The target was a DUF2442 domain-containing protein from Phaeodactylibacter sp. Its site was built largely from strands, with nonpolar residues lying among charged ones, and took in a short stretch of helix and some loop residues.

The target had this sequence: MGIPLFLKIASIESIEGYTVRLKFNNGEVRAVDFQQFFSRERKYERTLLEDFEKFSQMEVVNGTLTWLCLGITIKDDQGREGFYAFNIDPRKLYDFGAPGEEVG

The binder, a nanobody of 120 residues, started from this one: EVQLVESGGGLVQPGGSLRLSCTTSTSLSSLALVGWYRQAPGKQRELVASITSSGSTNYADSMKGRFTISRDNARNTVFLEMNNLTTEDTAVYYCNALGRRSRGLFLRYWGQGTQVTVSS

Folding the sequences together gives this model.
């Protein structure tokens, strides 16, 4: 329905095991089961499935769900060290998630 | 363009304590992650501890319980409290930060380092 031009995650509402409730900038909350969303065939996703402590360190950075503990170190064309953090497109999370209700 | 200035290093006896400080030239709240790495002679640089802008902390397994990272946004400073130090903790300690450059990309900034020497 009234989807903003840029769908963004506003906040992480809860982390209960691998089920995370996310509030989006359209006001909706979606529950995402990362055991179903992630694939063990992808290295970073497997790492997070096998290490809950790292999984739980997710952050919302500029509207995306981001793991600052995982990524690729690169250098830009000026020799400055850059870091591409593992992150997930908020629209993919929105589309996969179920309408969320607060779970005690 | 982000400058990180460490202080608090020095010589300490085994079992002693030190507090390292890292002051940032920009608002601490604008940095996604600030933390500490260390490098002992002949070893690779390794993570010690980090803290996100939201206050979530991460520690290397060997430092958990002895080291505490914290932040003071008003002073643009991140602290590393180091307790029960041993000679294995002797290293140069570097402040490190991630600043957002563009979507998904961060620039990593390093301080010049502060020496911590644990010796009787």
């Amino acid at each position: 329905m009234g989807i903003p031009l840029f769908l963004k995650i506003a906040s992480i509402e809860s982390i209960e095991g691998y089920t995370v409730r996310l509030k989006f900038n359209n006001g909706e909350v979606r529950a995402v089961d990362f055991q179903q969303f992630f694939s063990r065939e992808r290295k970073y996703e497997r790492t997070l499935l096998e290490d809950f402590e790292k999984f739980s360190q997710m952050e919302v950075v500029n509207g995306t769900l981001t793991w600052l503990c995982l990524g690729i170190t690169i250098k830009d064309d000026q020799g400055r060290e850059g870091f591409y953090a593992f992150n997930i497109d908020p629209r993919k999370l929105y589309d996969f998630g179920a309408p969320g209700e607060e779970v005690g | 363009e982000v400058q990180l200035v460490e202080s608090g290093g020095g010589l300490v006896q085994p079992g002693g304590s030190l507090r390292l400080s890292c002051t940032t030239s920009t608002s601490l709240s604008s940095l996604a992650l600030v933390g500490w790495y260390r490098q002992a002679p002949g070893k690779q640089r390794e993570l010690v501890a980090s803290i996100t802008s939201s206050g979530s902390t991460n520690y290397a397994d060997s430092m958990k319980g002895r080291f505490t990272i914290s932040r003071d946004n008003a002073r643009n400073t991140v602290f590393l409290e180091m307790n029960n130090l041993t000679t294995e903790d002797t290293a140069v300690y570097y402040c490190n930060a991630l600043g957002r450059r563009s979507r998904g990309l961060f620039l990593r900034y390093w301080g010049q380092g502060t020496q911590v020497t644990v010796s009787s």

Residues are numbered sequentially along each chain, not by an antibody scheme. Every structure here was predicted, and every verdict on binding was computed from those structures rather than measured. Each candidate was made from the incumbent, the best design so far, and compared with it.

## Candidate 1: F106P

We began with F106P in the binder's CDR3. F106 had rested against the target's V61, L68 and A85, and its backbone had hydrogen-bonded to that of the target's F83. If the binder underwent this replacement, the complex was predicted to form far less readily. No reliable pose emerged. Proline lacks both the aromatic ring and a backbone NH, so it may have spoiled the packing and the backbone pairing together.

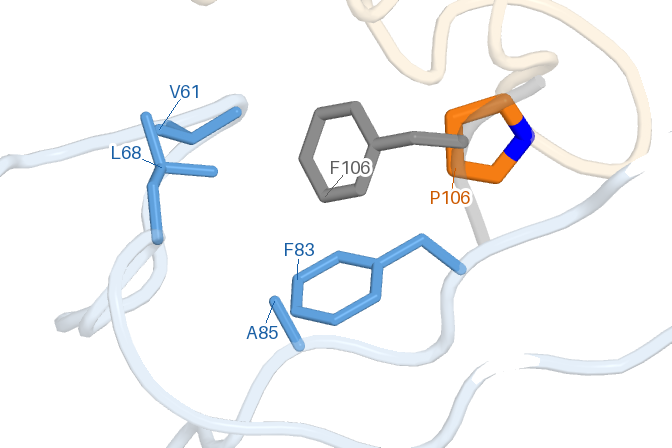
F106P is laid onto the earlier pose, with the old side chain gray, the new one orange, and the target's V61, L68, F83 and A85 blue. Dashes in these pictures mark polar contacts in a single prediction; the text goes by what most predictions agree on, which may be fewer bonds.

## Candidate 2: L98S and R108F

Next came L98S and R108F, both in CDR3. L98 had leaned on the target's F83, while R108 had held the target's E81 through a salt bridge, packing and a backbone hydrogen bond. With these introduced, the predicted affinity fell steeply, and the binder could not be placed with confidence. Losing either the nonpolar contact or the charge pair could have been responsible.

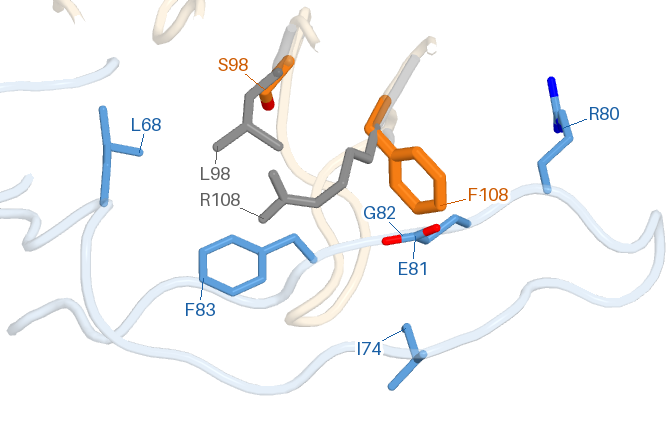
L98S and R108F are overlaid on the earlier pose, near the target's E81 and F83.

## Candidate 3: L98P and F106I

This candidate combined L98P with F106I, changing the leucine on the target's F83 and the ring against its V61, L68 and A85. For this variant, predicted binding deteriorated badly, again without a trustworthy pose. Proline may have distorted the base of CDR3, or isoleucine may have been a poor substitute for a flat ring; the pairing left that open.

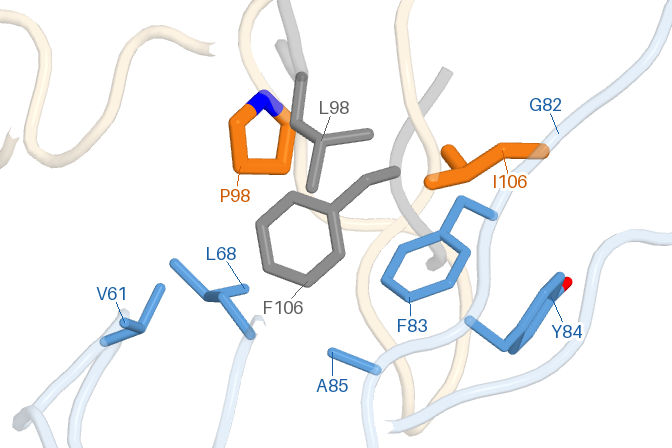
L98P and F106I are shown with the target's V61, L68, F83 and A85.

## Candidate 4: G104N

G104N added a side chain to a CDR3 glycine whose backbone had bonded to that of the target's A85. With it, the complex was expected to form about as readily, and the incumbent stayed. N104 kept the backbone bond and added a hydrogen bond to the target's N87. Perhaps that gained little because both amides could bond to water just as well.

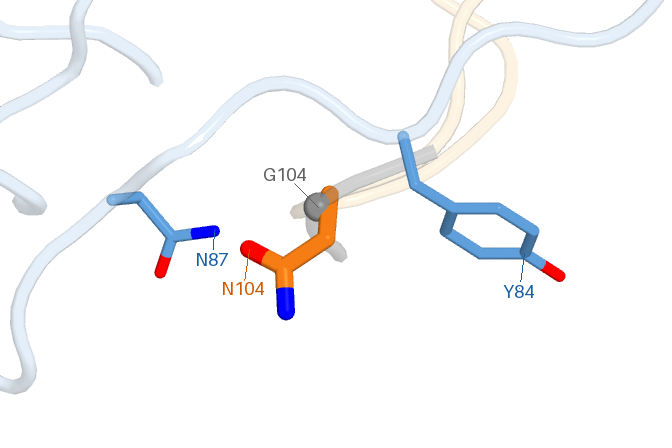
G104N is shown beside the target's Y84 and N87.

## Candidate 5: A32V

We then moved to CDR1 for A32V, where the alanine had touched the target's L68. With valine introduced, the computed affinity fell. V32 still met L68, so the contacts alone did not explain the drop, though a branched side chain may have been too bulky there.

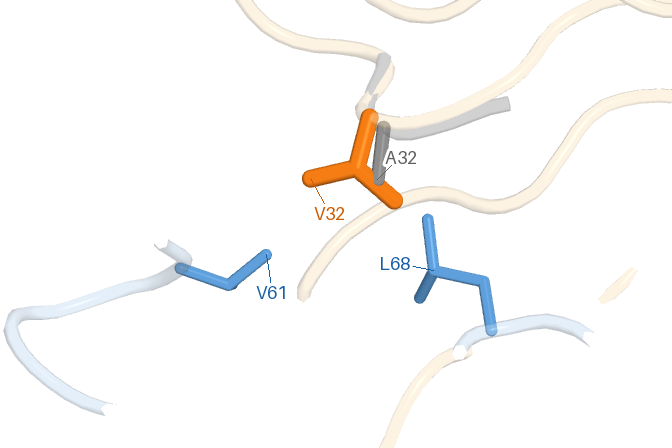
A32V is shown with the target's V61 and L68.

## Candidate 6: R108E

R108E reversed the charge of the CDR3 residue that had formed a salt bridge with the target's E81. For this variant, modelled binding deteriorated sharply, and no dependable pose was found. Since this replacement came alone, it showed that the position mattered. Most likely an attraction had become a repulsion between carboxylates.

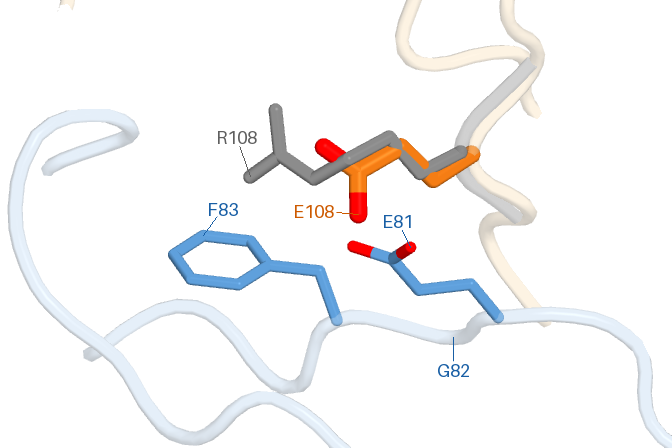
R108E is laid onto the earlier pose, next to the target's E81, G82 and F83.

## Candidate 7: L105R and R108L

Here CDR3 received L105R and R108L. L105 had lain against the target's I74 and Y84, and R108 had paired with its E81. After these replacements, the complex was predicted to form less readily.

R105 touched the target's G82 and Y84, but left I74 and brought a positive charge close to R80. L108 kept the backbone bond and lay against the target's T73 and E81, with no salt bridge. Elsewhere, the binder's A32 lost the target's L68, and its R101 and L107 drew away from R80. Either the added repulsion or the missing charge pair could have been the cost.

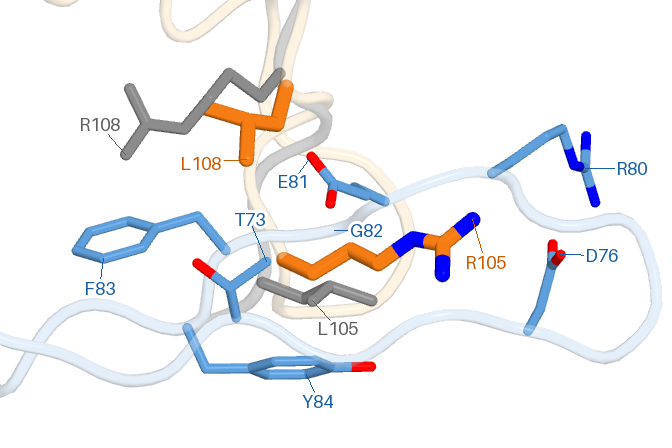
L105R and R108L are shown among the target's T73, R80, E81, G82 and Y84.

## Candidate 8: A32S

A32S returned to the CDR1 alanine that touched the target's L68. With serine introduced, the predicted affinity rose, and this candidate became the incumbent. S32 only grazed the target's V61 and L68, while the binder's R100 gained a contact with the target's N62. Those light touches hardly explained the gain; perhaps a small polar residue let the neighbouring loops settle better.

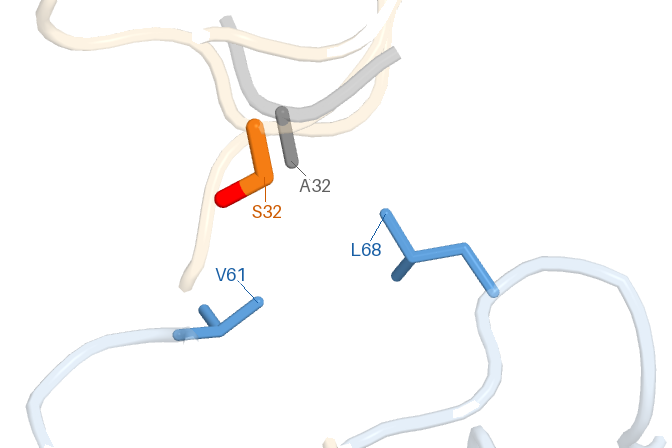
A32S is shown near the target's V61 and L68.

## Candidate 9: S32R

S32R put a long, charged side chain where serine had brushed the target's V61 and L68. For this variant, computed binding deteriorated greatly, and no convincing pose remained. Taken with valine, the result suggested that this position had room only for something small.

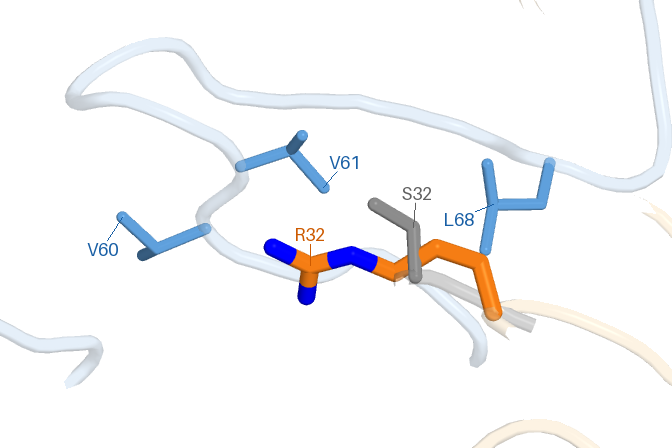
S32R is shown with the target's V60, V61 and L68.

## Candidate 10: S54T and R103Q

This candidate carried S54T in CDR2 and R103Q in CDR3. S54 had hydrogen-bonded to the target's E59, while R103 had lain on the target's T64 and bonded to N87. With both replacements, the complex was expected to form much less readily.

T54 kept its bond to E59, but Q103 gave up arginine's contacts and bonded to the target's N62 instead. The binder's L105 also shifted from the target's I74 to Y84. Losing arginine's reach and charge was a plausible cause, although threonine's extra methyl could not be cleared.

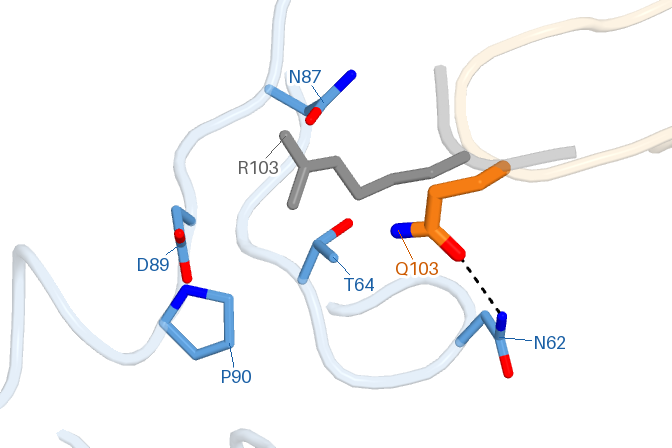
R103Q is shown with the target's N62, T64, N87 and D89.

## Candidate 11: S56K and L105F

Now came S56K in CDR2 and L105F in CDR3. The binder's S56 had hydrogen-bonded to the target's E59, and L105 had touched the target's I74. With the pair introduced, the modelled affinity rose, and both replacements passed into the new incumbent.

K56 bonded to the backbone of the target's S56 and M58 and lay along Q57. F105 spread over the target's I74, G82, F83 and Y84, and the binder's F106 gained packing against F83. The ring probably covered this nonpolar surface more fully, while lysine could reach backbone carbonyls at the short helix. Neither could be credited alone.

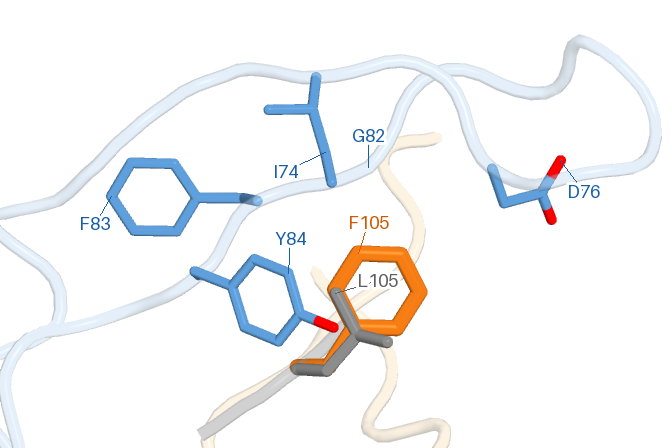
L105F is shown with the target's I74, G82, F83 and Y84.

## Candidate 12: L98I and R100M

L98I and R100M both lay in CDR3, where L98 had met the target's F83 and R100 its V61 and N62. For this variant, predicted binding deteriorated severely.

I98 scarcely reached F83, and M100 kept only N62. The binder's R103 lost its hold on the target's N87 and D89, and framework residue W110 lost its hydrogen bond to the target's E81. Such scattered losses suggested that CDR3 had shifted, though either replacement could have moved it.

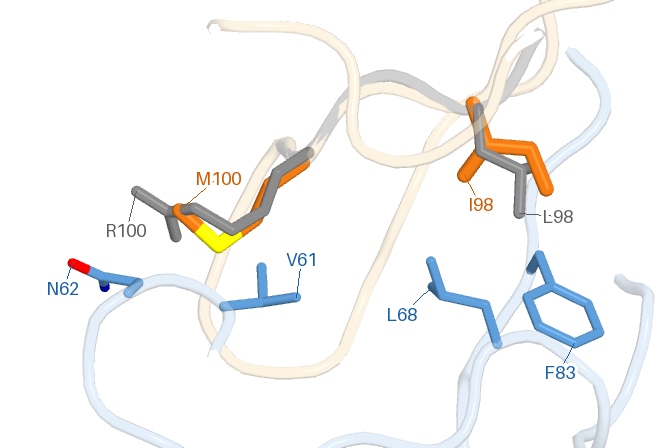
L98I and R100M are shown with the target's V61, N62 and F83.

## Candidate 13: K56R and F106M

This candidate joined K56R to F106M. The binder's K56 had engaged the target's S56, Q57 and M58, while F106 had nestled among the target's V61, T66, L68, F83 and A85. Given these replacements, the complex was predicted to form far less readily.

R56 kept the bonds to the target's backbone and traded its Q57 contact for packing and a salt bridge with E59. M106 retained the backbone bond to F83 but packed only against L68. The binder's R100, F105 and W110 also lost contacts. The missing ring seemed the likelier cause, though it was not isolated.

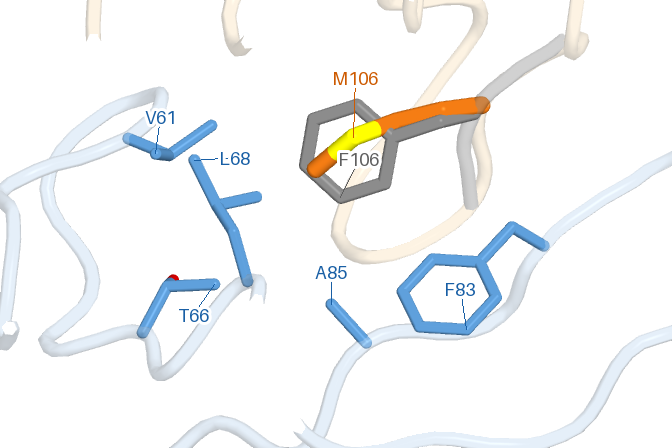
F106M is shown among the target's V61, T66, L68, F83 and A85.

## Candidate 14: G104Y and F106P

G104Y and F106P changed the CDR3 residues whose backbones had bonded to the target's A85 and F83, with F106 also filling the patch around V61 and L68. With them introduced, the computed affinity fell drastically, and no credible pose appeared. F106P alone had done as much earlier, so we learned little about tyrosine.

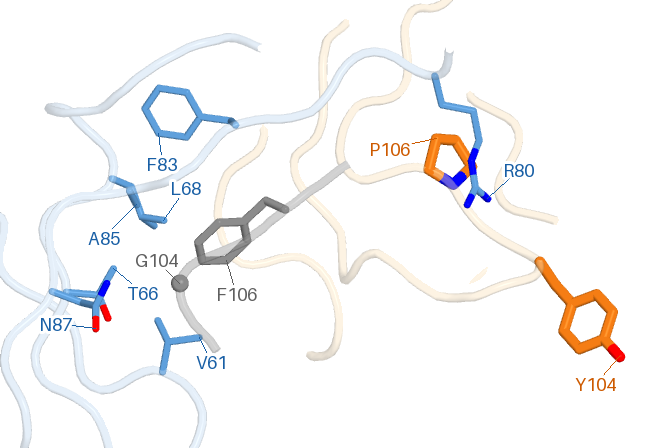
G104Y and F106P are overlaid on the earlier pose, near the target's V61, L68, F83, A85 and N87.

## Candidate 15: R101V and L107Y

Next were R101V and L107Y in CDR3. R101 had formed a salt bridge with the target's D76 but sat near the like-charged R80, against which the binder's L107 had packed. For this variant, predicted binding improved, and it took over as incumbent with both replacements.

V101 made no lasting contact with the target. Y107 still lay against R80 and now hydrogen-bonded to both D76 and R80. Tyrosine may have served this mixed-charge patch better, and removing arginine may have eased a repulsion; their shares could not be separated.

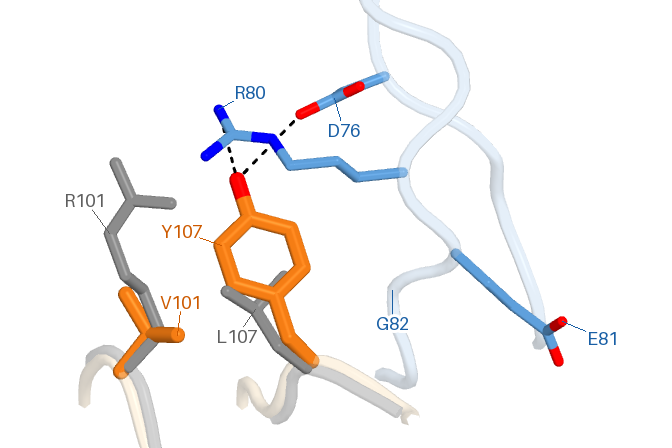
R101V and L107Y are shown with the target's D76 and R80.

## Candidate 16: F106E and Y107A

F106E and Y107A replaced the ring against the target's V61, L68 and A85 and the tyrosine bonded to its D76 and R80. If the binder underwent both, the complex was expected to form far less readily. No pose could be trusted. A carboxylate probably suited the nonpolar patch poorly, and alanine could not supply tyrosine's hydrogen bonds.

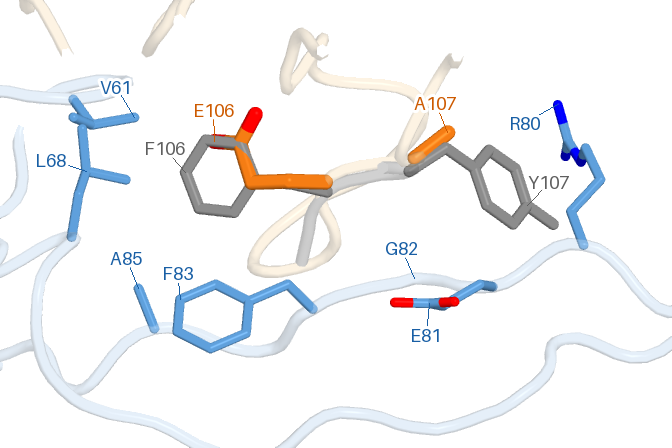
F106E and Y107A are shown with the target's V61, L68, R80 and A85.

## What this target wanted

The best design overall was candidate 15, carrying A32S, S56K, R101V, L105F and L107Y. It was predicted to bind far better than the starting nanobody, with a confidently modelled interface.

Its sequence was: EVQLVESGGGLVQPGGSLRLSCTTSTSLSSLSLVGWYRQAPGKQRELVASITSSGKTNYADSMKGRFTISRDNARNTVFLEMNNLTTEDTAVYYCNALGRVSRGFFYRYWGQGTQVTVSS

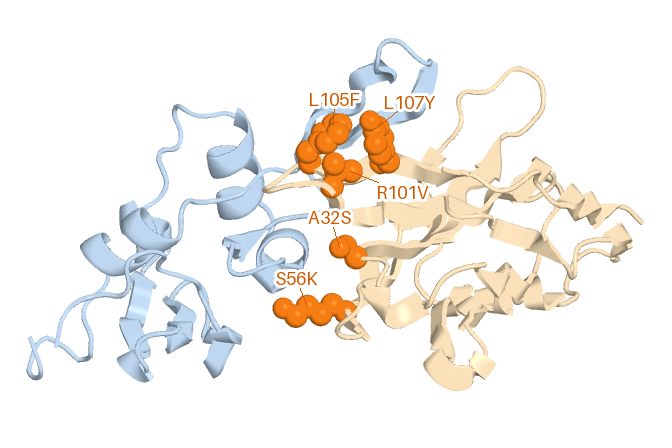
The final complex is shown with the target pale blue, the binder pale orange, and the side chains that differ from the start as orange spheres.

The predictions favored a CDR3 whose backbone, at positions 104, 106 and 108, paired with the target's A85, F83 and E81. Along that stretch, they favored phenylalanine at 106 against the target's V61, L68 and A85, and arginine at 108 facing E81. Phenylalanine at 105 over the target's I74 and Y84, and tyrosine at 107 beside D76 and R80, also featured, though each arrived with a partner replacement.

Around that core, the favored binder had a small residue at 32, preferably serine, hydroxyls at 52 and 54 for the target's E59, and lysine at 56 reaching the target's backbone. It retained L98, R100 and R103, which were changed only in pairs, always with large predicted losses.

The predictions argued against bulk at 32, negative charge at 108 and any tested departure from F106, and more tentatively against positive charge near the target's R80. An extra hydrogen bond or salt bridge was no guarantee of a predicted gain.